Researcher: The target is a nitrogen regulatory protein from Aminobacter: MQLHEVLAEDGIDLNFVAKEKHSALAKLAAMLATQAGIDDKIIRRELLARERLGATGVGWGIAIPHALMDELTKPVACMARLKEPIDFSAIDDAPVDILFGLLWPRSKVGTFLPALSYLARTFRNQTTRHLIRQATTPAAVLSCLDHCEELPAAAHDLPSPMPEGELWHPWVPGSPSRTDGT

The starting minibinder is: MNEEVKEIIYEQFKYVEDLVDDEEVDRDIKTFLIFEAYGTSVKFLKENGASEEMFEAVEKVYKKLNKRALRR

Folding the sequences together gives this model.
Amino acid sequence: MQLHEVLAEDGIDLNFVAKEKHSALAKLAAMLATQAGIDDKIIRRELLARERLGATGVGWGIAIPHALMDELTKPVACMARLKEPIDFSAIDDAPVDILFGLLWPRSKVGTFLPALSYLARTFRNQTTRHLIRQATTPAAVLSCLDHCEELPAAAHDLPSPMPEGELWHPWVPGSPSRTDGT
Amino acid sequence: MNEEVKEIIYEQFKYVEDLVDDEEVDRDIKTFLIFEAYGTSVKFLKENGASEEMFEAVEKVYKKLNKRALRR
């Protein structure tokens, strides 16, 4: 997946203002609604439901609020850079100034974790964060993401290993994982 | 619960299980993705009226993988 396939210039807000997490998520949902053509109340509900399970602040001042959406056939993203960093209960306790909102089609759930992994690794790159924080236009953000990150097509199209012809799936109650012994 | 849902849940945990011992992957990324496998699985279990036993099994797998990701 190429990031510019899911993130458009008009989906980037470099002067985003929000005072706390819930208002930030509500505003981000409105941005995603415009890009996805989906009712923002549905998006807000799904983002809050996911956030309630555990914070999507991945550290380094970054949060990746996200949700699986029945209403999508292709991924949609928005990005916000906050003028004032806010508490997002991030794993490293750092305040967040960059929000990357991601909606993923439920029909493509098999590629959801690889996509999240790709994004988290992209933002783990300190040069990428620096360039995003210094950008003066949405186009500069997109150029930075294309330059600083190569998304291997295999990361989105990798077939998940599936047991074939087996009567039992390893995760089902009573099935051991590889590390069941800890 | 239908077989497709079980396969989706299996795929989520298999992906993170393959990552958990990879020393090239940051611990915070591991714990983030393991929690996502858990959250996605819970969502699908709720939507399909799964038994309490299935919710407990998913939570148990999550806790074991998360503990592995956090070890020295």

Modeller: Every structure and binding outcome here is a prediction from a modelled interface, not a measurement.

Researcher: The first variant carries Glu3Leu and Tyr15Leu. In the binder's first helix, Glu3 hydrogen-bonds to target His169, and Tyr15 rests on target Leu113 and Pro114. Is the changed binder predicted to be less effective?

Modeller: Yes, far less. Leu15 keeps both partners and adds target Pro159, but Leu3 only grazes target Met162 and the binder shifts. Losing the hydrogen bond or the broad aromatic ring could be responsible.

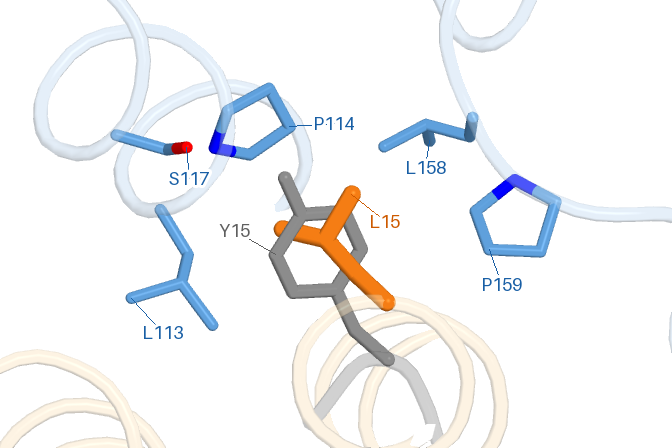
Tyr15Leu near target Leu113, Pro114 and Pro159, with the old side chain gray, the new one orange and target residues blue. The close-ups each come from a single predicted structure, whose polar contacts are dashed; the text follows the consensus of the predictions, so the two can differ.

Researcher: Take Glu3Pro, Asp26Ala and Glu36Asn. Loop residue Asp26 forms a salt bridge with target Arg124. Glu36, in helix two, forms one with target Arg50 and hydrogen-bonds to target His66. Is this bad news for predicted binding?

Modeller: Yes, it suffers badly. Pro3 has no stable partner, and although Asn36 hydrogen-bonds to Arg50 and His66, both salt bridges disappear. Removing two acids that face arginines is a likely cost.

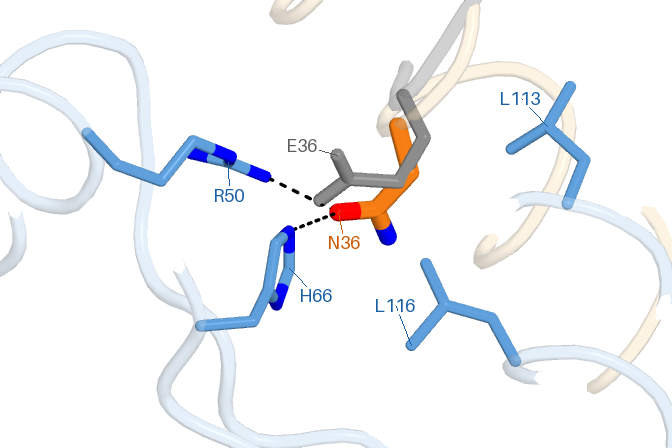
Glu36Asn with target Arg50, His66, Leu113 and Leu116.

Researcher: Evaluate Ile9Tyr, Val25Trp and Phe32Ile: better, worse or equivalent? Ile9 touches target Trp171, loop residue Val25 brushes target Arg121, and Phe32 in helix two lies against target Val58 and His66.

Modeller: A much worse binder, as modelled. Trp25 gains target Ser117, Ala120 and Arg121, but Tyr9 only skims Trp171, and Ile32 trades its partners for target Thr56. The added bulk and lost ring may together unseat the binder.

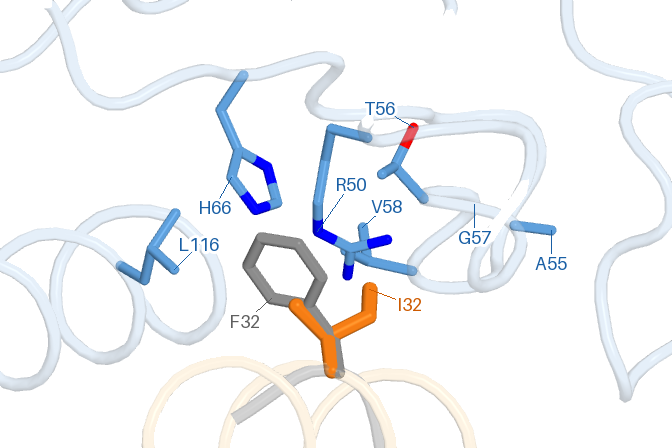
Phe32Ile near target Thr56, Val58 and His66, with the old binder laid onto the new pose.

Researcher: Would swapping the running best for Glu3Tyr, Ile9Met and Tyr10Met improve our hit? The binder's original residues contact His169, Pro170 and Trp171 in the target's tail.

Modeller: No, it's a predicted setback. Met10 keeps Trp171, but Tyr3 and Met9 find no lasting partners. Flexible methionines may hold this loop less firmly than a branched side chain and a ring.

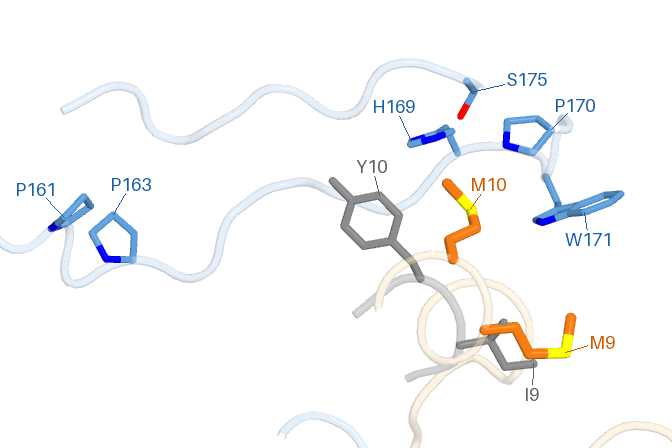
Tyr10Met and Ile9Met near target His169, Pro170 and Trp171.

Researcher: Is a variant with Glu11Asn, Phe44Tyr and Glu53Lys stronger? Glu11 grazes target Gly110 and Met162, Phe44 in helix two meets target Arg106 and Val109, and Glu53 in helix three touches target Pro173.

Modeller: Yes, it's predicted to be stronger, and all three substitutions enter the running best. Tyr44 keeps both partners, while Asn11 and Lys53 have no consistent ones. The pose shifts, bringing binder Tyr10 against target Met162 and Trp168. That may help, but no single substitution can take the credit.

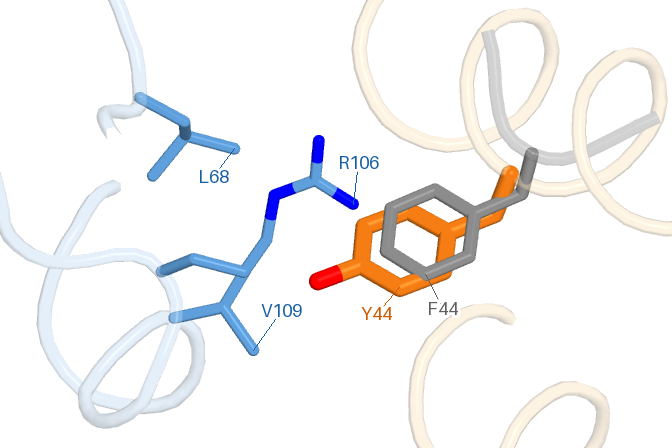
Phe44Tyr with target Leu68, Arg106 and Val109.

Researcher: In that design, Lys6 lightly touches target Trp171 and Arg178, and Glu17 rests on target Leu167 and Trp168. Do Lys6Gln and Glu17Ser make it less effective?

Modeller: No, it's predicted to be about equally effective, so the running best stays. Gln6 gains target Met162 and Trp168, while Ser17 only brushes target Val172 and binder Tyr10 leaves Trp168. Gains and losses along the tail may cancel.

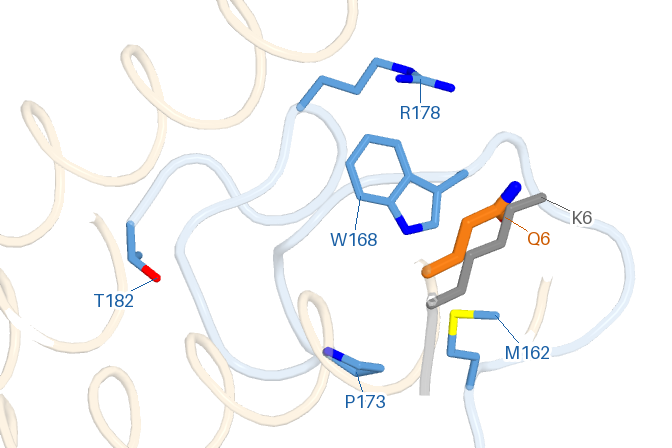
Lys6Gln near target Met162, Trp168 and Arg178.

Researcher: Is Lys6Gln with Gln12Asn and Met54Tyr bad news? Gln12 in helix one lies on target Leu113, and Met54 in helix three has no regular partner.

Modeller: Yes, predicted binding suffers. Gln6 grazes target Trp171, Tyr54 settles against it, and Asn12 still reaches Leu113. Since Lys6Gln was tolerated before, shortening residue 12 is one suspect, though the contacts don't explain the loss.

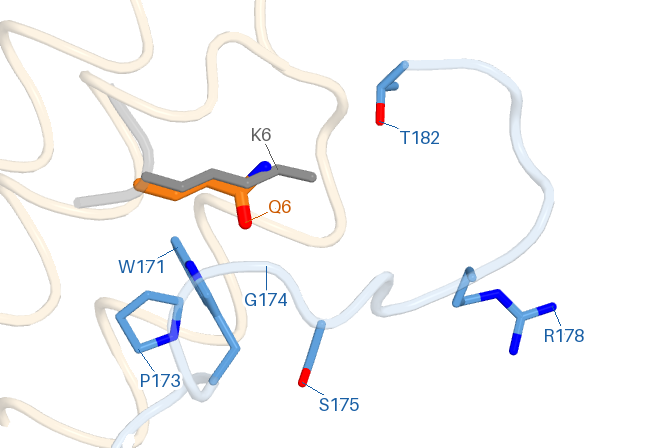
Lys6Gln near target Trp171 and Arg178.

Researcher: How do you rate Tyr15Phe with Met54Tyr? Tyr15 now covers target Leu113, Pro114 and Ser117, hydrogen-bonding to the serine.

Modeller: Equivalent in the prediction, so neither is kept. Phe15 retains all three partners without the hydrogen bond, and Tyr54 makes no stable contact. The ring at 15 seems to matter more than its hydroxyl.

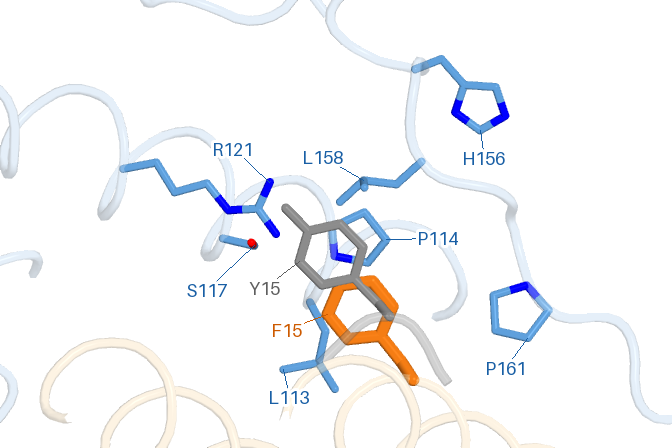
Tyr15Phe with target Leu113, Pro114 and Ser117.

Researcher: Would Lys6Gln, Met54Tyr and Lys64Phe improve on the running best? Like Met54, Lys64 sits in helix three without a steady target partner.

Modeller: No, it's a lateral change in predicted binding. Gln6 hydrogen-bonds to the backbone of target Trp168, Tyr54 leans on that residue, and Phe64 meets target Pro173. Tail contacts vary between models, so extra ones may be worth little. This tolerance also strengthens the suspicion about Gln12Asn.

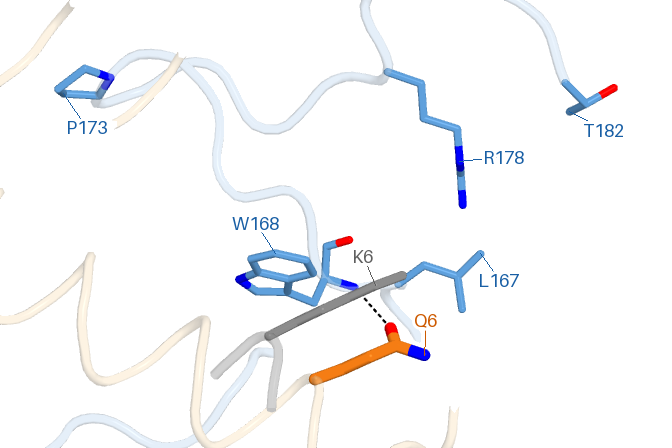
Lys6Gln near target Leu167, Trp168 and Arg178.

Researcher: Do Tyr15Arg, Glu17Lys and Lys43Ile give a stronger binder? Tyr15 and Glu17 sit as before, while Lys43 in helix two pairs with target Glu46 and lies near the like charge of target Arg106.

Modeller: No, it's predicted to be far weaker, with no reliable placement on the target. New contacts therefore can't be read. Putting a charge where a ring covered leucine and proline is plausibly costly, but the other substitutions could contribute.

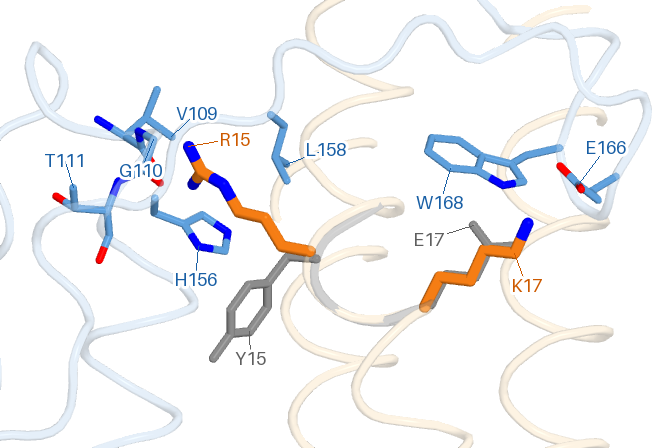
Tyr15Arg and Glu17Lys laid onto the earlier design's pose, near target Val109, Leu158 and Trp168.

Researcher: Do Lys14Arg, Glu36Lys and Glu47Arg render the binder less effective? Lys14 touches target Trp168, while Glu36 and Glu47 in helix two form salt bridges with target Arg50 and Arg106.

Modeller: Yes, predicted binding falls sharply, and again no trustworthy pose emerges. Both charge reversals would turn attraction to an arginine into repulsion, which is the likeliest reason.

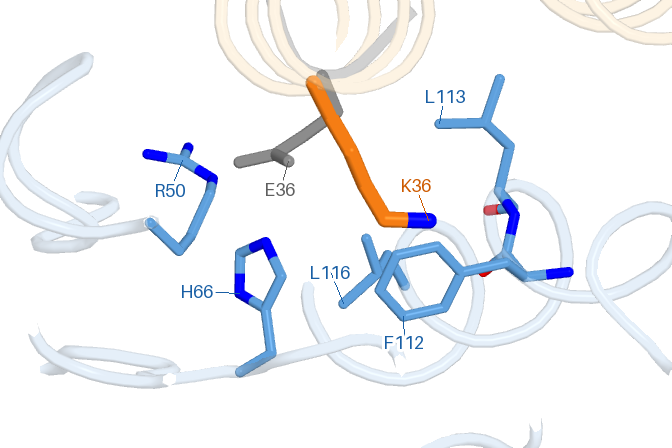
Glu36Lys laid onto the earlier design's pose, near target Arg50 and His66.

Researcher: Is Glu17Ser with Gly39Ile bad news? Glu17 rests on target Leu167 and Trp168, and Gly39 in helix two scarcely reaches target Leu53.

Modeller: No, good news: predicted binding rises, and both join the running best. Ile39 lies against target Arg50 and Leu53, Ser17 meets target Trp171, and helix one gains other tail contacts, although binder Lys43 loses its salt bridge. Isoleucine probably fills space that glycine left empty. Glu17Ser was in a neutral variant earlier, which points toward Ile39 without isolating it.

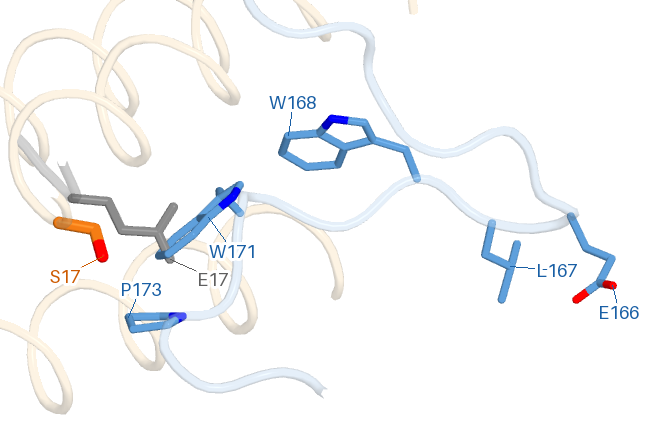
Glu17Ser near target Leu167, Trp168 and Trp171.

Researcher: On that background, evaluate Tyr15Phe with Asp28Asn. Tyr15 still hydrogen-bonds to target Ser117, and Asp28 in helix two touches target Ile91.

Modeller: Equivalent, as computed, and the running best stands. Phe15 preserves the packing and Asn28 stays on Ile91. Neither the hydroxyl nor this negative charge appears essential.

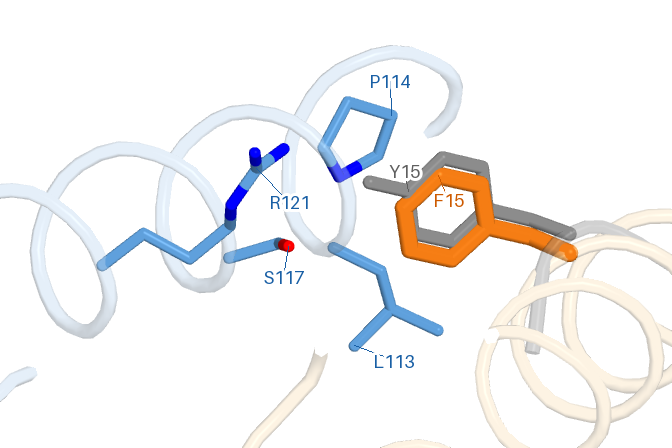
Tyr15Phe beside target Leu113, Pro114 and Ser117.

Researcher: Would switching to Ile39Phe and Tyr44Phe improve our hit? Ile39 contacts target Arg50 and Leu53, and Tyr44 contacts target Arg106 and Val109.

Modeller: No, the prediction is a setback. Phe39 keeps Leu53 but loses Arg50, while Phe44 keeps its partners and adds target Leu68. A flat ring may fit position 39 less well than isoleucine, or the hydroxyl at 44 may matter.

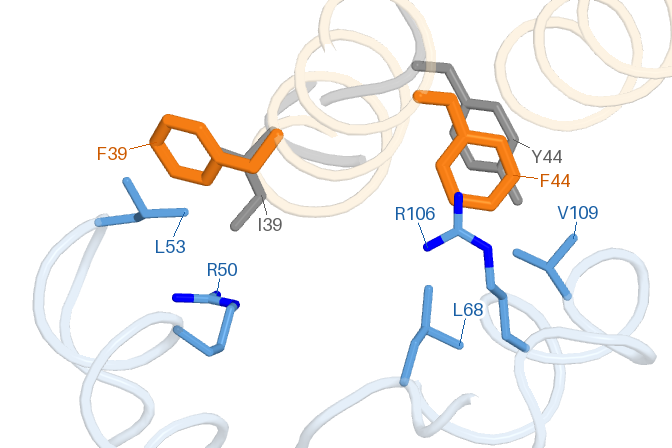
Tyr44Phe and Ile39Phe with target Arg50, Leu53, Leu68, Arg106 and Val109.

Researcher: Is the Tyr44Lys and Ala57Ser variant stronger? Tyr44 has those same partners, and Ala57 in helix three touches target Pro170.

Modeller: No, it's a weaker binder in the model. Ser57 stays on Pro170, but Lys44 only grazes Val109, and binder Glu47 loses its salt bridge to Arg106. Lysine probably packs poorly here and brings an unwelcome charge toward that arginine.

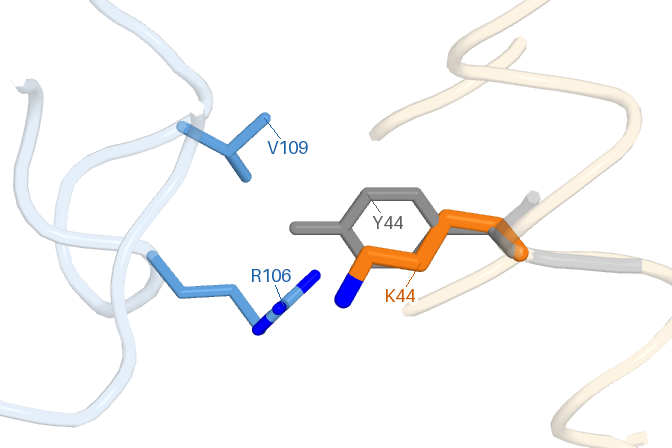
Tyr44Lys with target Arg106 and Val109.

Researcher: Do Ile8Leu, Lys43Glu and Met54Tyr make the binder less effective? Ile8 in helix one touches target Val109, Lys43 sits against target Arg106, and Met54 now meets target Trp168.

Modeller: Yes, less effective by prediction. Yet Glu43 forms a salt bridge with Arg106, and Leu8 and Tyr54 keep their partners. Binder Lys14 does lose target Ser160, but the contacts offer no clear explanation. An attractive new charge pair doesn't guarantee a gain.

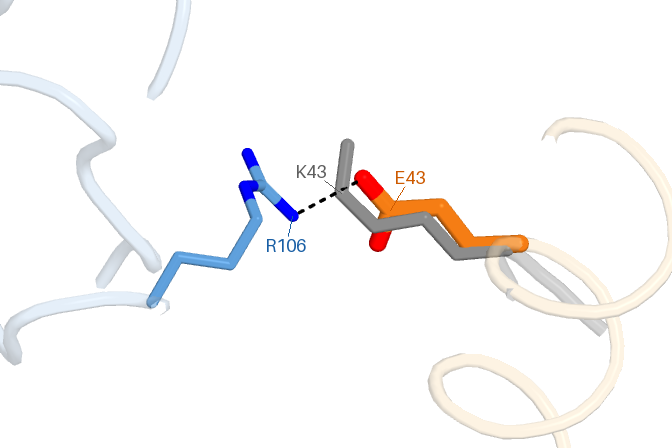
Lys43Glu with target Arg106.

Researcher: Are Val58Ala and Lys64Phe bad news? In helix three, Val58 brushes target Trp168 and Pro170, and Lys64 brushes target Val172.

Modeller: No, predicted binding is about unchanged, and neither is kept. Both positions lose their faint contacts, and the pose shifts, pulling binder Lys6 and Glu7 off target Trp168 and Met162. These peripheral contacts seem dispensable.

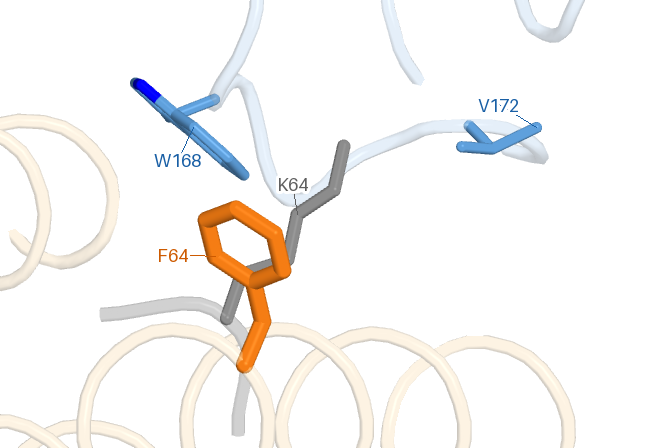
Lys64Phe near target Trp168 and Val172.

Researcher: Are Glu7Ala, Leu33Gln and Thr40Ile better, worse or equivalent? Glu7 touches target Met162. In helix two, Leu33 rests on target Leu116 and Ser117, and Thr40 skims target Leu68, Val109 and Phe112.

Modeller: Equivalent in predicted binding, so they aren't adopted. Ile40 nestles against target Leu68, Phe112 and Leu113, but Ala7 loses contact, Gln33 loses Leu116, and binder Tyr15 leaves Ser117. Better hydrophobic packing at 40 may offset those losses.

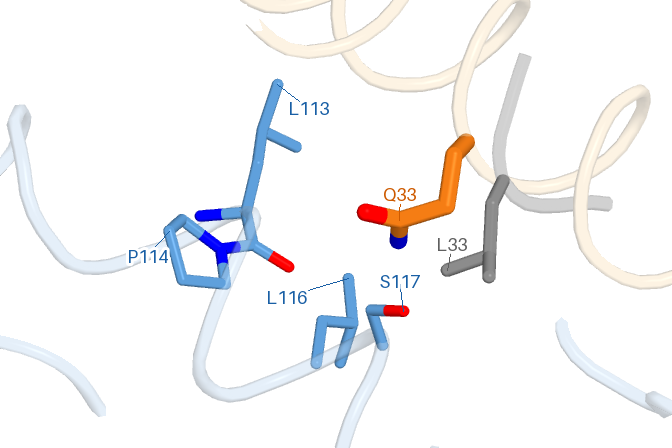
Leu33Gln with target Leu113, Leu116 and Ser117.

Researcher: Which design is best overall?

Modeller: The one carrying Glu11Asn, Glu17Ser, Gly39Ile, Phe44Tyr and Glu53Lys. It is predicted to bind better than the start, with a confidently modelled interface.

Its sequence is: MNEEVKEIIYNQFKYVSDLVDDEEVDRDIKTFLIFEAYITSVKYLKENGASEKMFEAVEKVYKKLNKRALRR

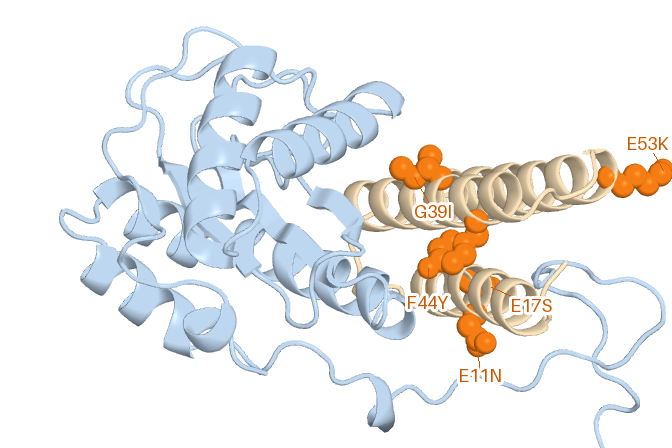
The final complex, with the target pale blue, the binder pale orange and side chains that differ from the start as orange spheres.

Researcher: What does this target want from a binder?

Modeller: The predictions favor a second helix combining hydrophobic packing with well-placed acids, though every lesson comes from grouped substitutions. Binder Glu36 should face target Arg50 and His66, and Glu47 should face target Arg106. Packing is best supplied by Phe32 on target Val58 and His66, Ile39 on target Arg50 and Leu53, and Tyr44 on target Arg106 and Val109.

In helix one, they favor tyrosine or phenylalanine at 15 over target Leu113 and Pro114, glutamine at 12, and Ile9 and Tyr10 against the tail. They argue against positive charges at 15, 36, 44 or 47, removing the acids at 26 and 36 together, and relying on extra tail contacts from helix three.